Editing a minibinder against an Actinomycetota exonuclease domain

Our target is an exonuclease domain-containing protein from Actinomycetota, possibly one domain of a longer chain. The site combines a hydrophobic patch on its helices with neighboring loops that offer polar and charged groups. All structures and binding effects here are computational predictions, and nothing has been measured experimentally.

The target sequence is: MVVDLETSGAAPSTGAGITEIGAVKVRGGVIIGEFETFVNPGVQISEFITQLTGITDRMLASAPTIGQVFPSFIEFLGPEAENVLVAHNAPFDVGFLKAAAAHLNYPWPNHHVADTARLARYVLTKDDVINCKLATLAEFFGATTSPTHRALDDARATVDVLHGIIERLGGFGITTLPQFKKVKKRLVSG

The starting minibinder, 63 residues long, is: SELRRGFERYVRFLEDQLGADLLEDWERDGELYGRVRFPQNDNLILVFRYDPAKDDGVLVRRD

Predicted structure:
Amino acid sequence: MVVDLETSGAAPSTGAGITEIGAVKVRGGVIIGEFETFVNPGVQISEFITQLTGITDRMLASAPTIGQVFPSFIEFLGPEAENVLVAHNAPFDVGFLKAAAAHLNYPWPNHHVADTARLARYVLTKDDVINCKLATLAEFFGATTSPTHRALDDARATVDVLHGIIERLGGFGITTLPQFKKVKKRLVSG
Amino acid sequence: SELRRGFERYVRFLEDQLGADLLEDWERDGELYGRVRFPQNDNLILVFRYDPAKDDGVLVRRD
Repeated sequence: MVVDLETSGAAPSTGAGITEIGAVKVRGGVIIGEFETFVNPGVQISEFITQLTGITDRMLASAPTIGQVFPSFIEFLGPEAENVLVAHNAPFDVGFLKAAAAHLNYPWPNHHVADTARLARYVLTKDDVINCKLATLAEFFGATTSPTHRALDDARATVDVLHGIIERLGGFGITTLPQFKKVKKRLVSG
Repeated sequence: SELRRGFERYVRFLEDQLGADLLEDWERDGELYGRVRFPQNDNLILVFRYDPAKDDGVLVRRD
């Protein structure tokens, strides 16, 4: 499952909350499900963030709370044995999700996590791209969904980036999820 | 400094999560500012001041 979050700020530890969840399940290169919801974070959104995301306090006031959404999100994620959690700069999104689980006393599932930004840094060079930001990678891989600062659109762009990374890993002889996990595991331990 | 570290973390959030390009930053009167471009939003360019108390940007102007 590929996930993207919109948030009210940089970190849950400094008072930011989740404002939108977008997630896409992929099987065999095909999207098999989508999850999208606004979330009432319990805090106000600054004008600066509203201009970037298009998310307003009014939109969030009518949205379900994280406590109302989280069980459905975990059900969508599915079993650990069948699913890998994927995000671009994954510590950011996972950090917010773990903080939400802790606040709710909801057990955080022990899924393997893949980070498309880290994987891109492994398979691309500075001659390929100037950076590994989602928009740059989406353009490089010819993604059909451009990032828009909306969670589902950005999750879809991340799917396209992930497929481009997997194709390039195939050029290195890495074509399966077990081989993919080996690459990630070695980078983490290194 | 703690102010500089907070600013750098906030800029990283803007870059990594919101797709911003930091064009320049500067300090004036103990405050930290950034000029950022948003390619996905019609190359919108904003100037913000970092507010460490809120861990957030305060819009200064649009270029």

At the start, the binder's helix rests Tyr10 and Leu14 on target Phe48, and Phe13 and Gln17 on target Phe92. Its strands bring Phe38, Leu46 and its own Phe48 to the patch formed by target Phe48 and Leu52, while binder Asp55 and Asp56 hydrogen-bond to target Thr14 and Ser46. Each variant is made from, and compared with, the best design so far, which we call the parent sequence.

We begin with F13M/L18N/Q40Y, which is expected to be a much weaker binder. In the parent, binder Phe13 lies against target Gly9, Ala10 and Phe92, and binder Leu18 makes a backbone hydrogen bond to target His149. The variant cannot be placed reliably on the target, so a loss of hydrophobic packing is only a plausible reason.

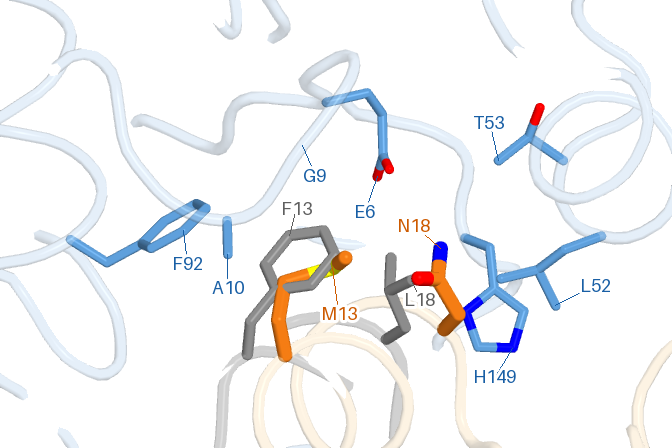
F13M/L18N, with old side chains gray, new ones orange, and target Glu6, Gly9, Ala10, Leu52, Thr53, Phe92 and His149 blue. Only one of the repeated predictions is pictured each time, with dashes for its possible hydrogen bonds; a bond that most other predictions lack is treated as absent in the text.

With Q17F/G57Y, we also expect a much weaker binder. Aromatic rings replace binder Gln17, which lies on target Phe92, and binder Gly57, which grazes target Ser46 and Phe48. The rings may crowd the interface, though there is no dependable model of the complex to inspect.

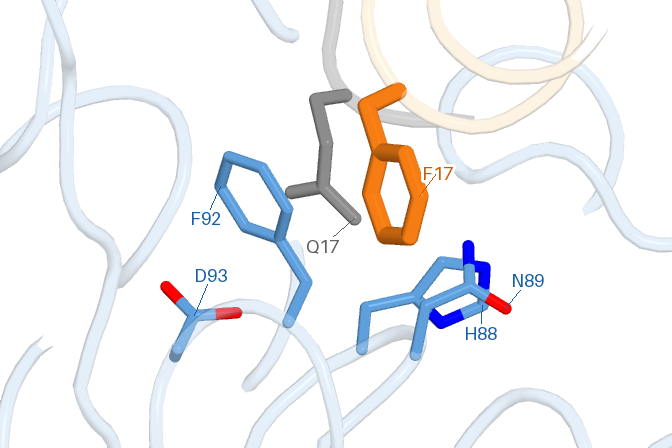
Q17F beside target His88, Asn89, Phe92 and Asp93.

F13Q/Q17Y/D55R/L59V is likewise expected to bind far more weakly. It removes the binder's Phe13 ring, enlarges its neighbor against target Phe92, and reverses the charge of the aspartate that bonded to target Thr14. Any of these could hurt, and the binding arrangement is again uncertain.

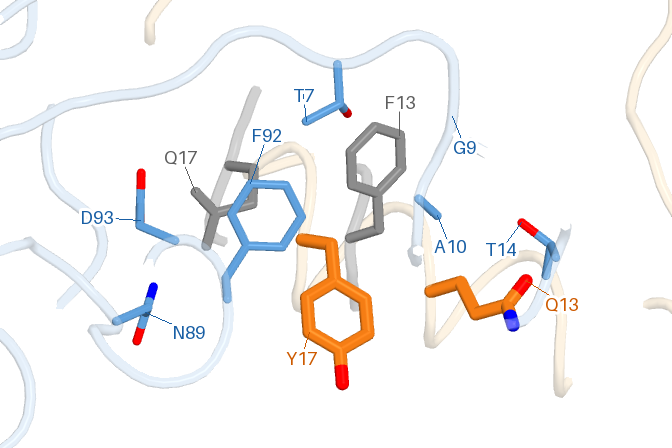
F13Q/Q17Y with target residues including Gly9, Ala10, Asn89 and Phe92.

Now take L18Y/G57A, which is expected to be a stronger binder. Where binder Leu18 offered a backbone hydrogen bond, Tyr18 packs against target Leu52, Thr53 and His149. Binder Ala57 reaches target Phe48 with its added methyl group, and binder Asn41 gains a hydrogen bond to target His149. Meanwhile, binder Tyr10 moves from target Phe48 to Ala10. Both edits plausibly fill spare room, and together they enter the parent sequence.

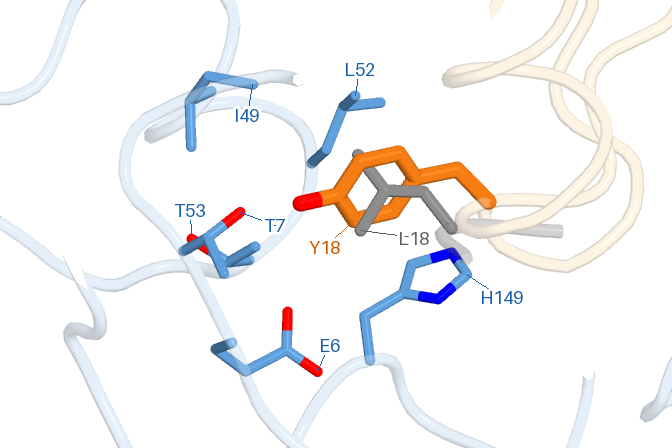
L18Y among target Glu6, Thr7, Ile49, Leu52, Thr53 and His149.

For E2R/L32V, expected binding is about the same. Neither binder position keeps up a contact with the target before or after, which fits the lack of effect. The parent sequence stays.

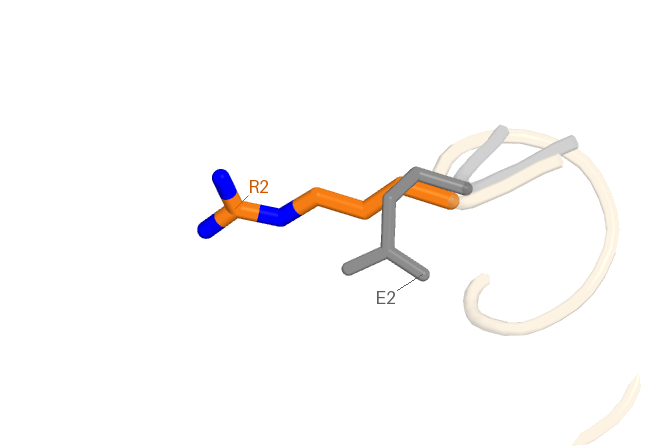
E2R, with no target residue near enough to draw.

Y10F/D21I/F38W/A57Y is expected to give a much weaker binder. Isoleucine cannot keep the salt bridge from binder Asp21 to target Lys133, and binder Tyr57 only brushes the target Phe48 that alanine packed against. Binder Phe10 shifts onto that ring, while Trp38 keeps the old partners. The lost charge pair is a reasonable suspect among the four edits.

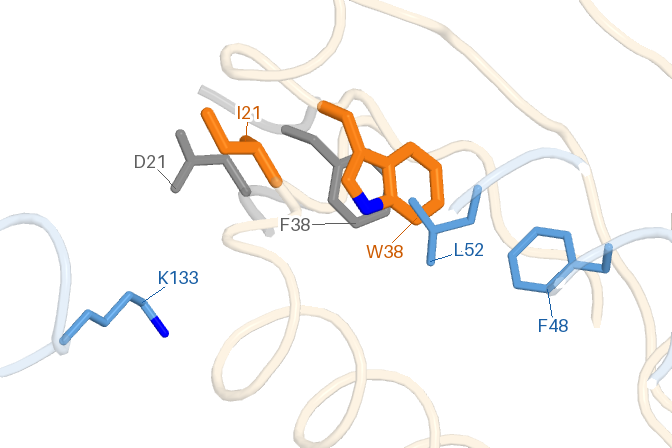
F38W/D21I with target Phe48, Leu52 and Lys133.

The loop variant Q40V/N41I is expected to be a comparable binder. Binder Asn41 had hydrogen-bonded to target His149 and the backbone of Leu52, and Ile41 packs against both instead. Binder Val40 keeps target His149 but lets go of Ala135. Nonpolar contact may offset the missing bonds, but these edits are not carried forward.

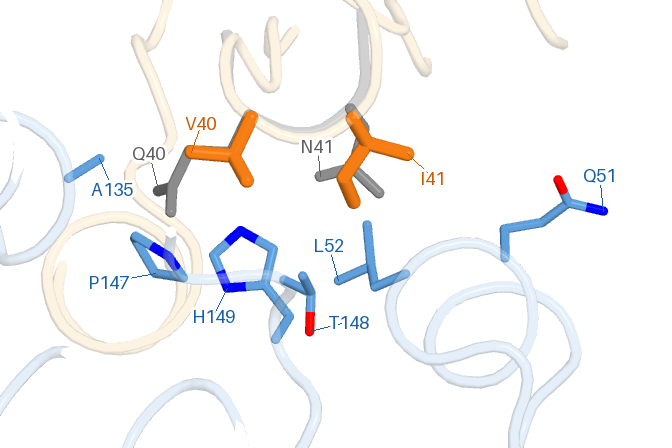
Q40V/N41I near target Gln51, Leu52, Ala135, Pro147, Thr148 and His149.

From E15I/L44M/R62K, we expect a stronger binder. Binder Leu44 and Arg62 scarcely reached target Gln51, whereas Met44 now lies against it and Lys62 hydrogen-bonds to it. Methionine's flexible reach and lysine's amino group seem to suit this glutamine. Binder position 15 only skims target Lys133 either way. All three edits join the parent sequence.

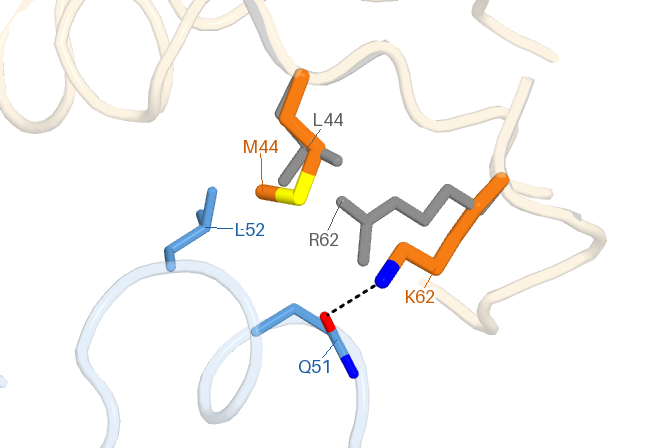
L44M/R62K beside target Gln51 and Leu52.

A20E/Q40L/N41L is expected to be a far weaker binder. Binder Glu20 retains the backbone bond to target Lys133, and binder Leu40 still touches target Ala135 and His149. Binder Leu41 trades hydrogen bonds for packing, but isoleucine did that without an overall penalty. The contacts do not explain this drop.

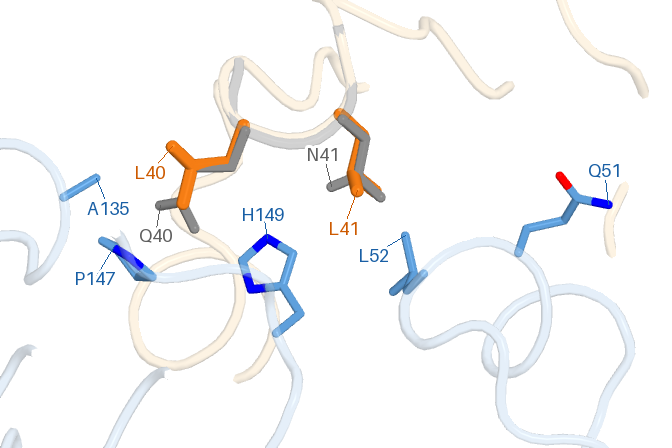
Q40L/N41L near target Gln51, Leu52, Ala135, Pro147 and His149.

Turning to E2R/V36A/Q40D/D42N, the expectation is a stronger binder. Binder Asp40 stays against target His149 while leaving Ala135, and the other three new residues make no lasting target contact. Elsewhere, binder Tyr18 gains a backbone hydrogen bond to target His149, and binder Asp56 bonds to target Ser46. The benefit may therefore come indirectly, through a small change in fit. This becomes the parent sequence.

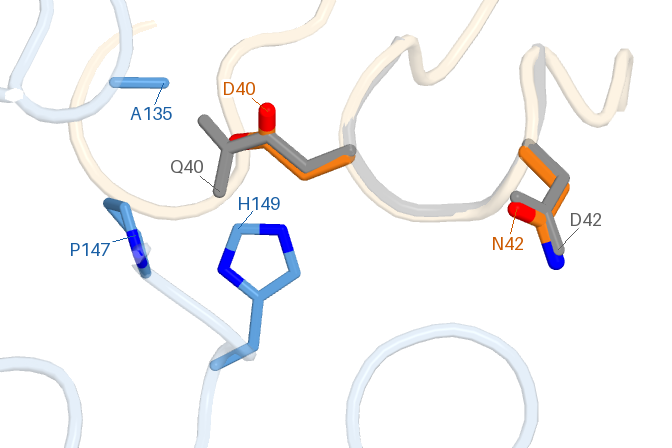
Q40D/D42N with target Ala135, Pro147 and His149.

L14H/F48I is expected to bind much more weakly. Binder Leu14 and Phe48 both pressed against the target's Phe48, and without them no trustworthy complex emerges. A polar histidine and a smaller, branched isoleucine probably cover that hydrophobic ring poorly.

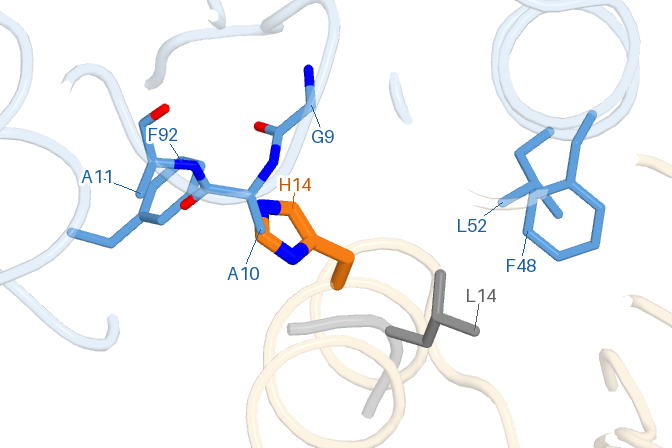
L14H, with the variant overlaid on the earlier design's pose, near target Gly9, Ala10, Ala11, Phe48, Leu52 and Phe92.

For D21S/F38N, too, we expect a much weaker binder. Binder Ser21 loses the salt bridge to target Lys133. Binder Asn38 still touches target Leu52 and even hydrogen-bonds to its backbone, but offers less hydrophobic surface than phenylalanine. Both variants lacking Asp21 have fared badly, which suggests its charge matters, although both also changed position 38.

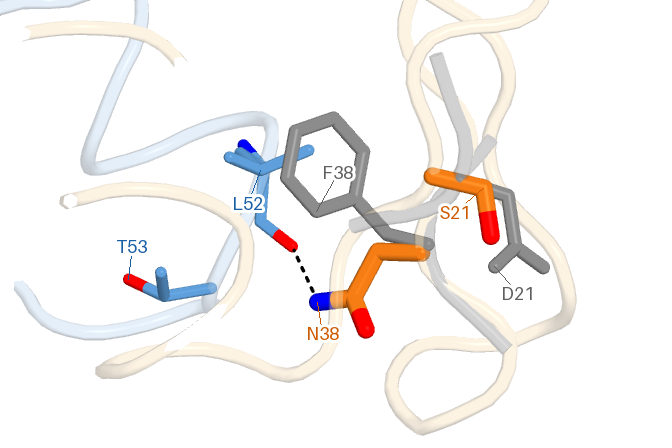
F38N/D21S, with the old binder overlaid on the new pose, beside target Leu52 and Thr53.

Y10F/Y18W/L59Q/K62N is expected to be a far weaker binder. Binder Trp18 keeps tyrosine's packing partners but loses the backbone bond to target His149, and binder Phe10 swaps target Ala10 for Phe48. On the binder's strand, Gln59 gives up target Glu47, and the short Asn62 no longer reaches target Gln51. Several losses may be adding up.

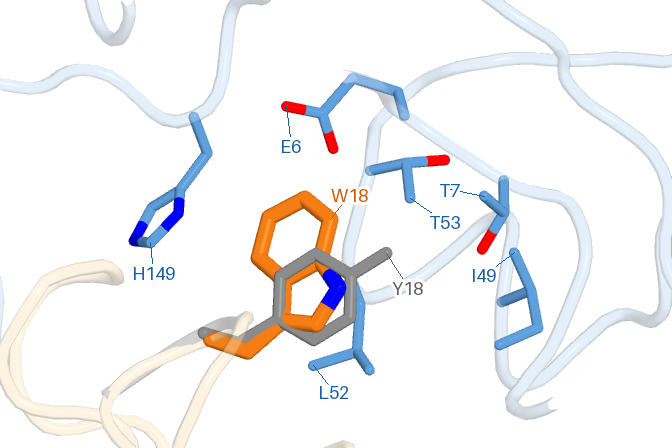
Y18W among target Glu6, Thr7, Ile49, Leu52, Thr53 and His149.

With A57G/K62I, expected binding is again much weaker. Glycine removes the methyl group that met target Phe48, and isoleucine has no side-chain donor for target Gln51. Each edit undoes a contact gained earlier, supporting the value of at least one of them.

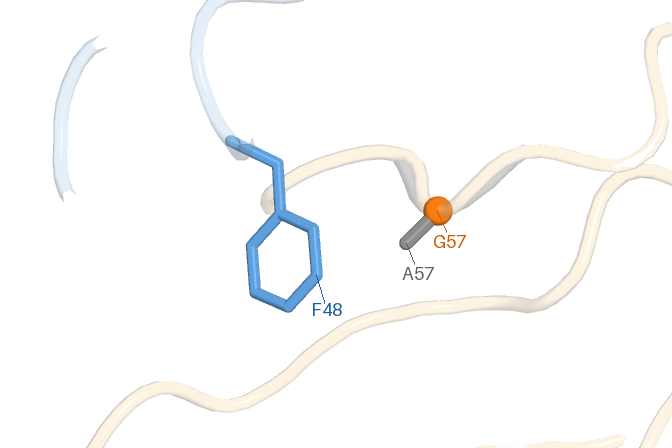
A57G beside target Phe48.

Consider Y18L/G19E/A57W, expected to be a much weaker binder. It removes the binder's ring against target Leu52, Thr53 and His149, replaces a flexible glycine whose backbone bonded to target Lys133, and puts tryptophan where alanine fitted. Lost packing, loop strain and crowding are all possible, since the variant has no reliable placement.

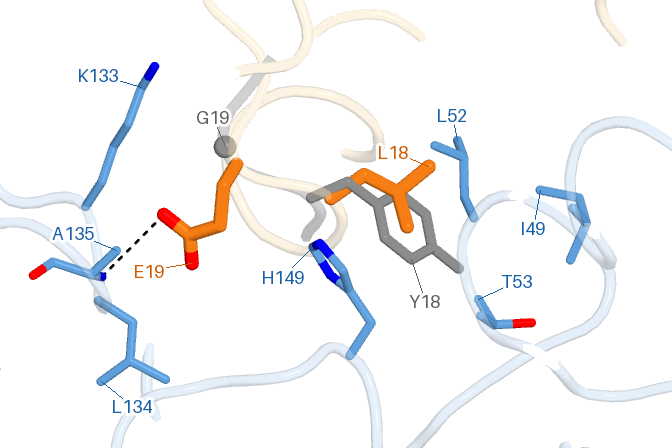
Y18L/G19E with target residues including Leu52, Thr53, Lys133 and His149.

Y10H/A20I/D55P/K62R is also expected to bind far more weakly. Binder His10 leaves target Ala10, binder Ile20 loses the backbone bond to target Lys133, and binder Pro55 and Arg62 lack the hydrogen bonds to target Thr14 and Gln51. Arginine keeps lysine's charge, so that last contact apparently depends on geometry as well.

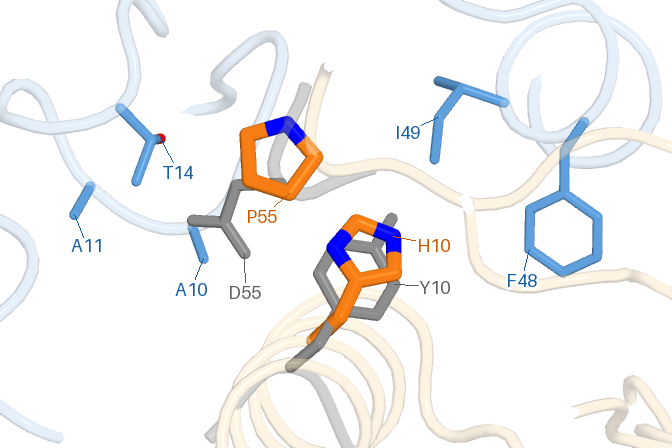
D55P/Y10H near target Ala10, Ala11, Thr14, Phe48 and Ile49.

From A20I/F38Y/D55V, we expect a much weaker binder. Binder Val55 touches target Thr14 but cannot replace aspartate's hydrogen bond, while binder Tyr38 remains on target Leu52. This time binder Ile20 keeps its backbone bond to target Lys133, but binder Gly19 and Asp16 lose theirs to target Lys133 and Asn89. That suggests a disturbance spreading beyond the edited positions.

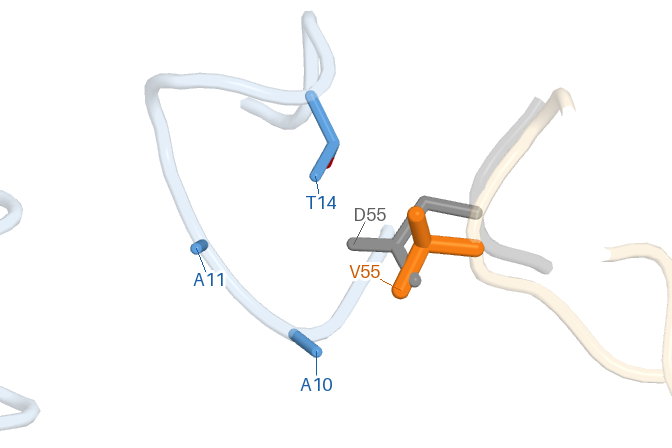
D55V beside target Ala10, Ala11 and Thr14.

The best design overall thus combines L18Y/G57A, E15I/L44M/R62K and E2R/V36A/Q40D/D42N. It is expected to be a much stronger binder than the start, and its interface is modelled with confidence.

Its sequence is: SRLRRGFERYVRFLIDQYGADLLEDWERDGELYGRARFPDNNNMILVFRYDPAKDDAVLVRKD

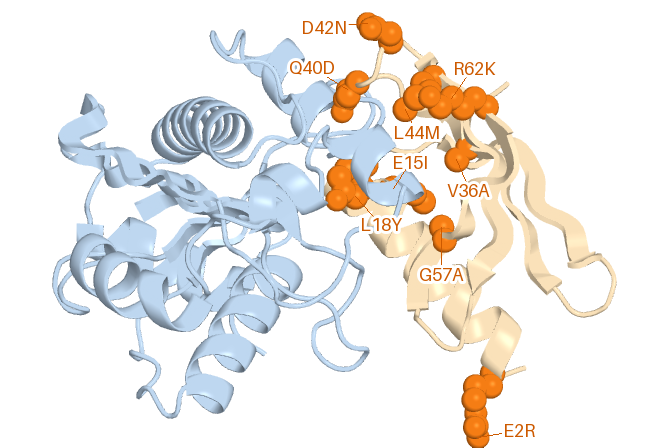
The whole final complex, with the target pale blue, the binder pale orange, and side chains that differ from the start as orange spheres.

So what does this target want? The predictions favor a hydrophobic center, with binder Leu14, Leu46, Phe48 and a small Ala57 around target Phe48. Beside it they favor aromatic rings: binder Phe13 against target Gly9, Ala10, Ile49 and Phe92, binder Phe38 on target Leu52, and binder Tyr18 spanning target Leu52, Thr53 and His149.

Around that center, they favor matched polar partners. Binder Asp21 and the backbone of Gly19 and Ala20 hold target Lys133, binder Asp55 and Asp56 bond to target Thr14 and Ser46, and binder Lys62, flanked by Met44, meets target Gln51. Binder positions 40 and 41 accept some substitutions. The predictions disfavor variants that put polar residues into the hydrophobic center, large rings at binder positions 17 or 57, or bulk at 19 or 20, and those that remove the polar partners. Because the edits always came in groups, these preferences for individual positions remain inferences.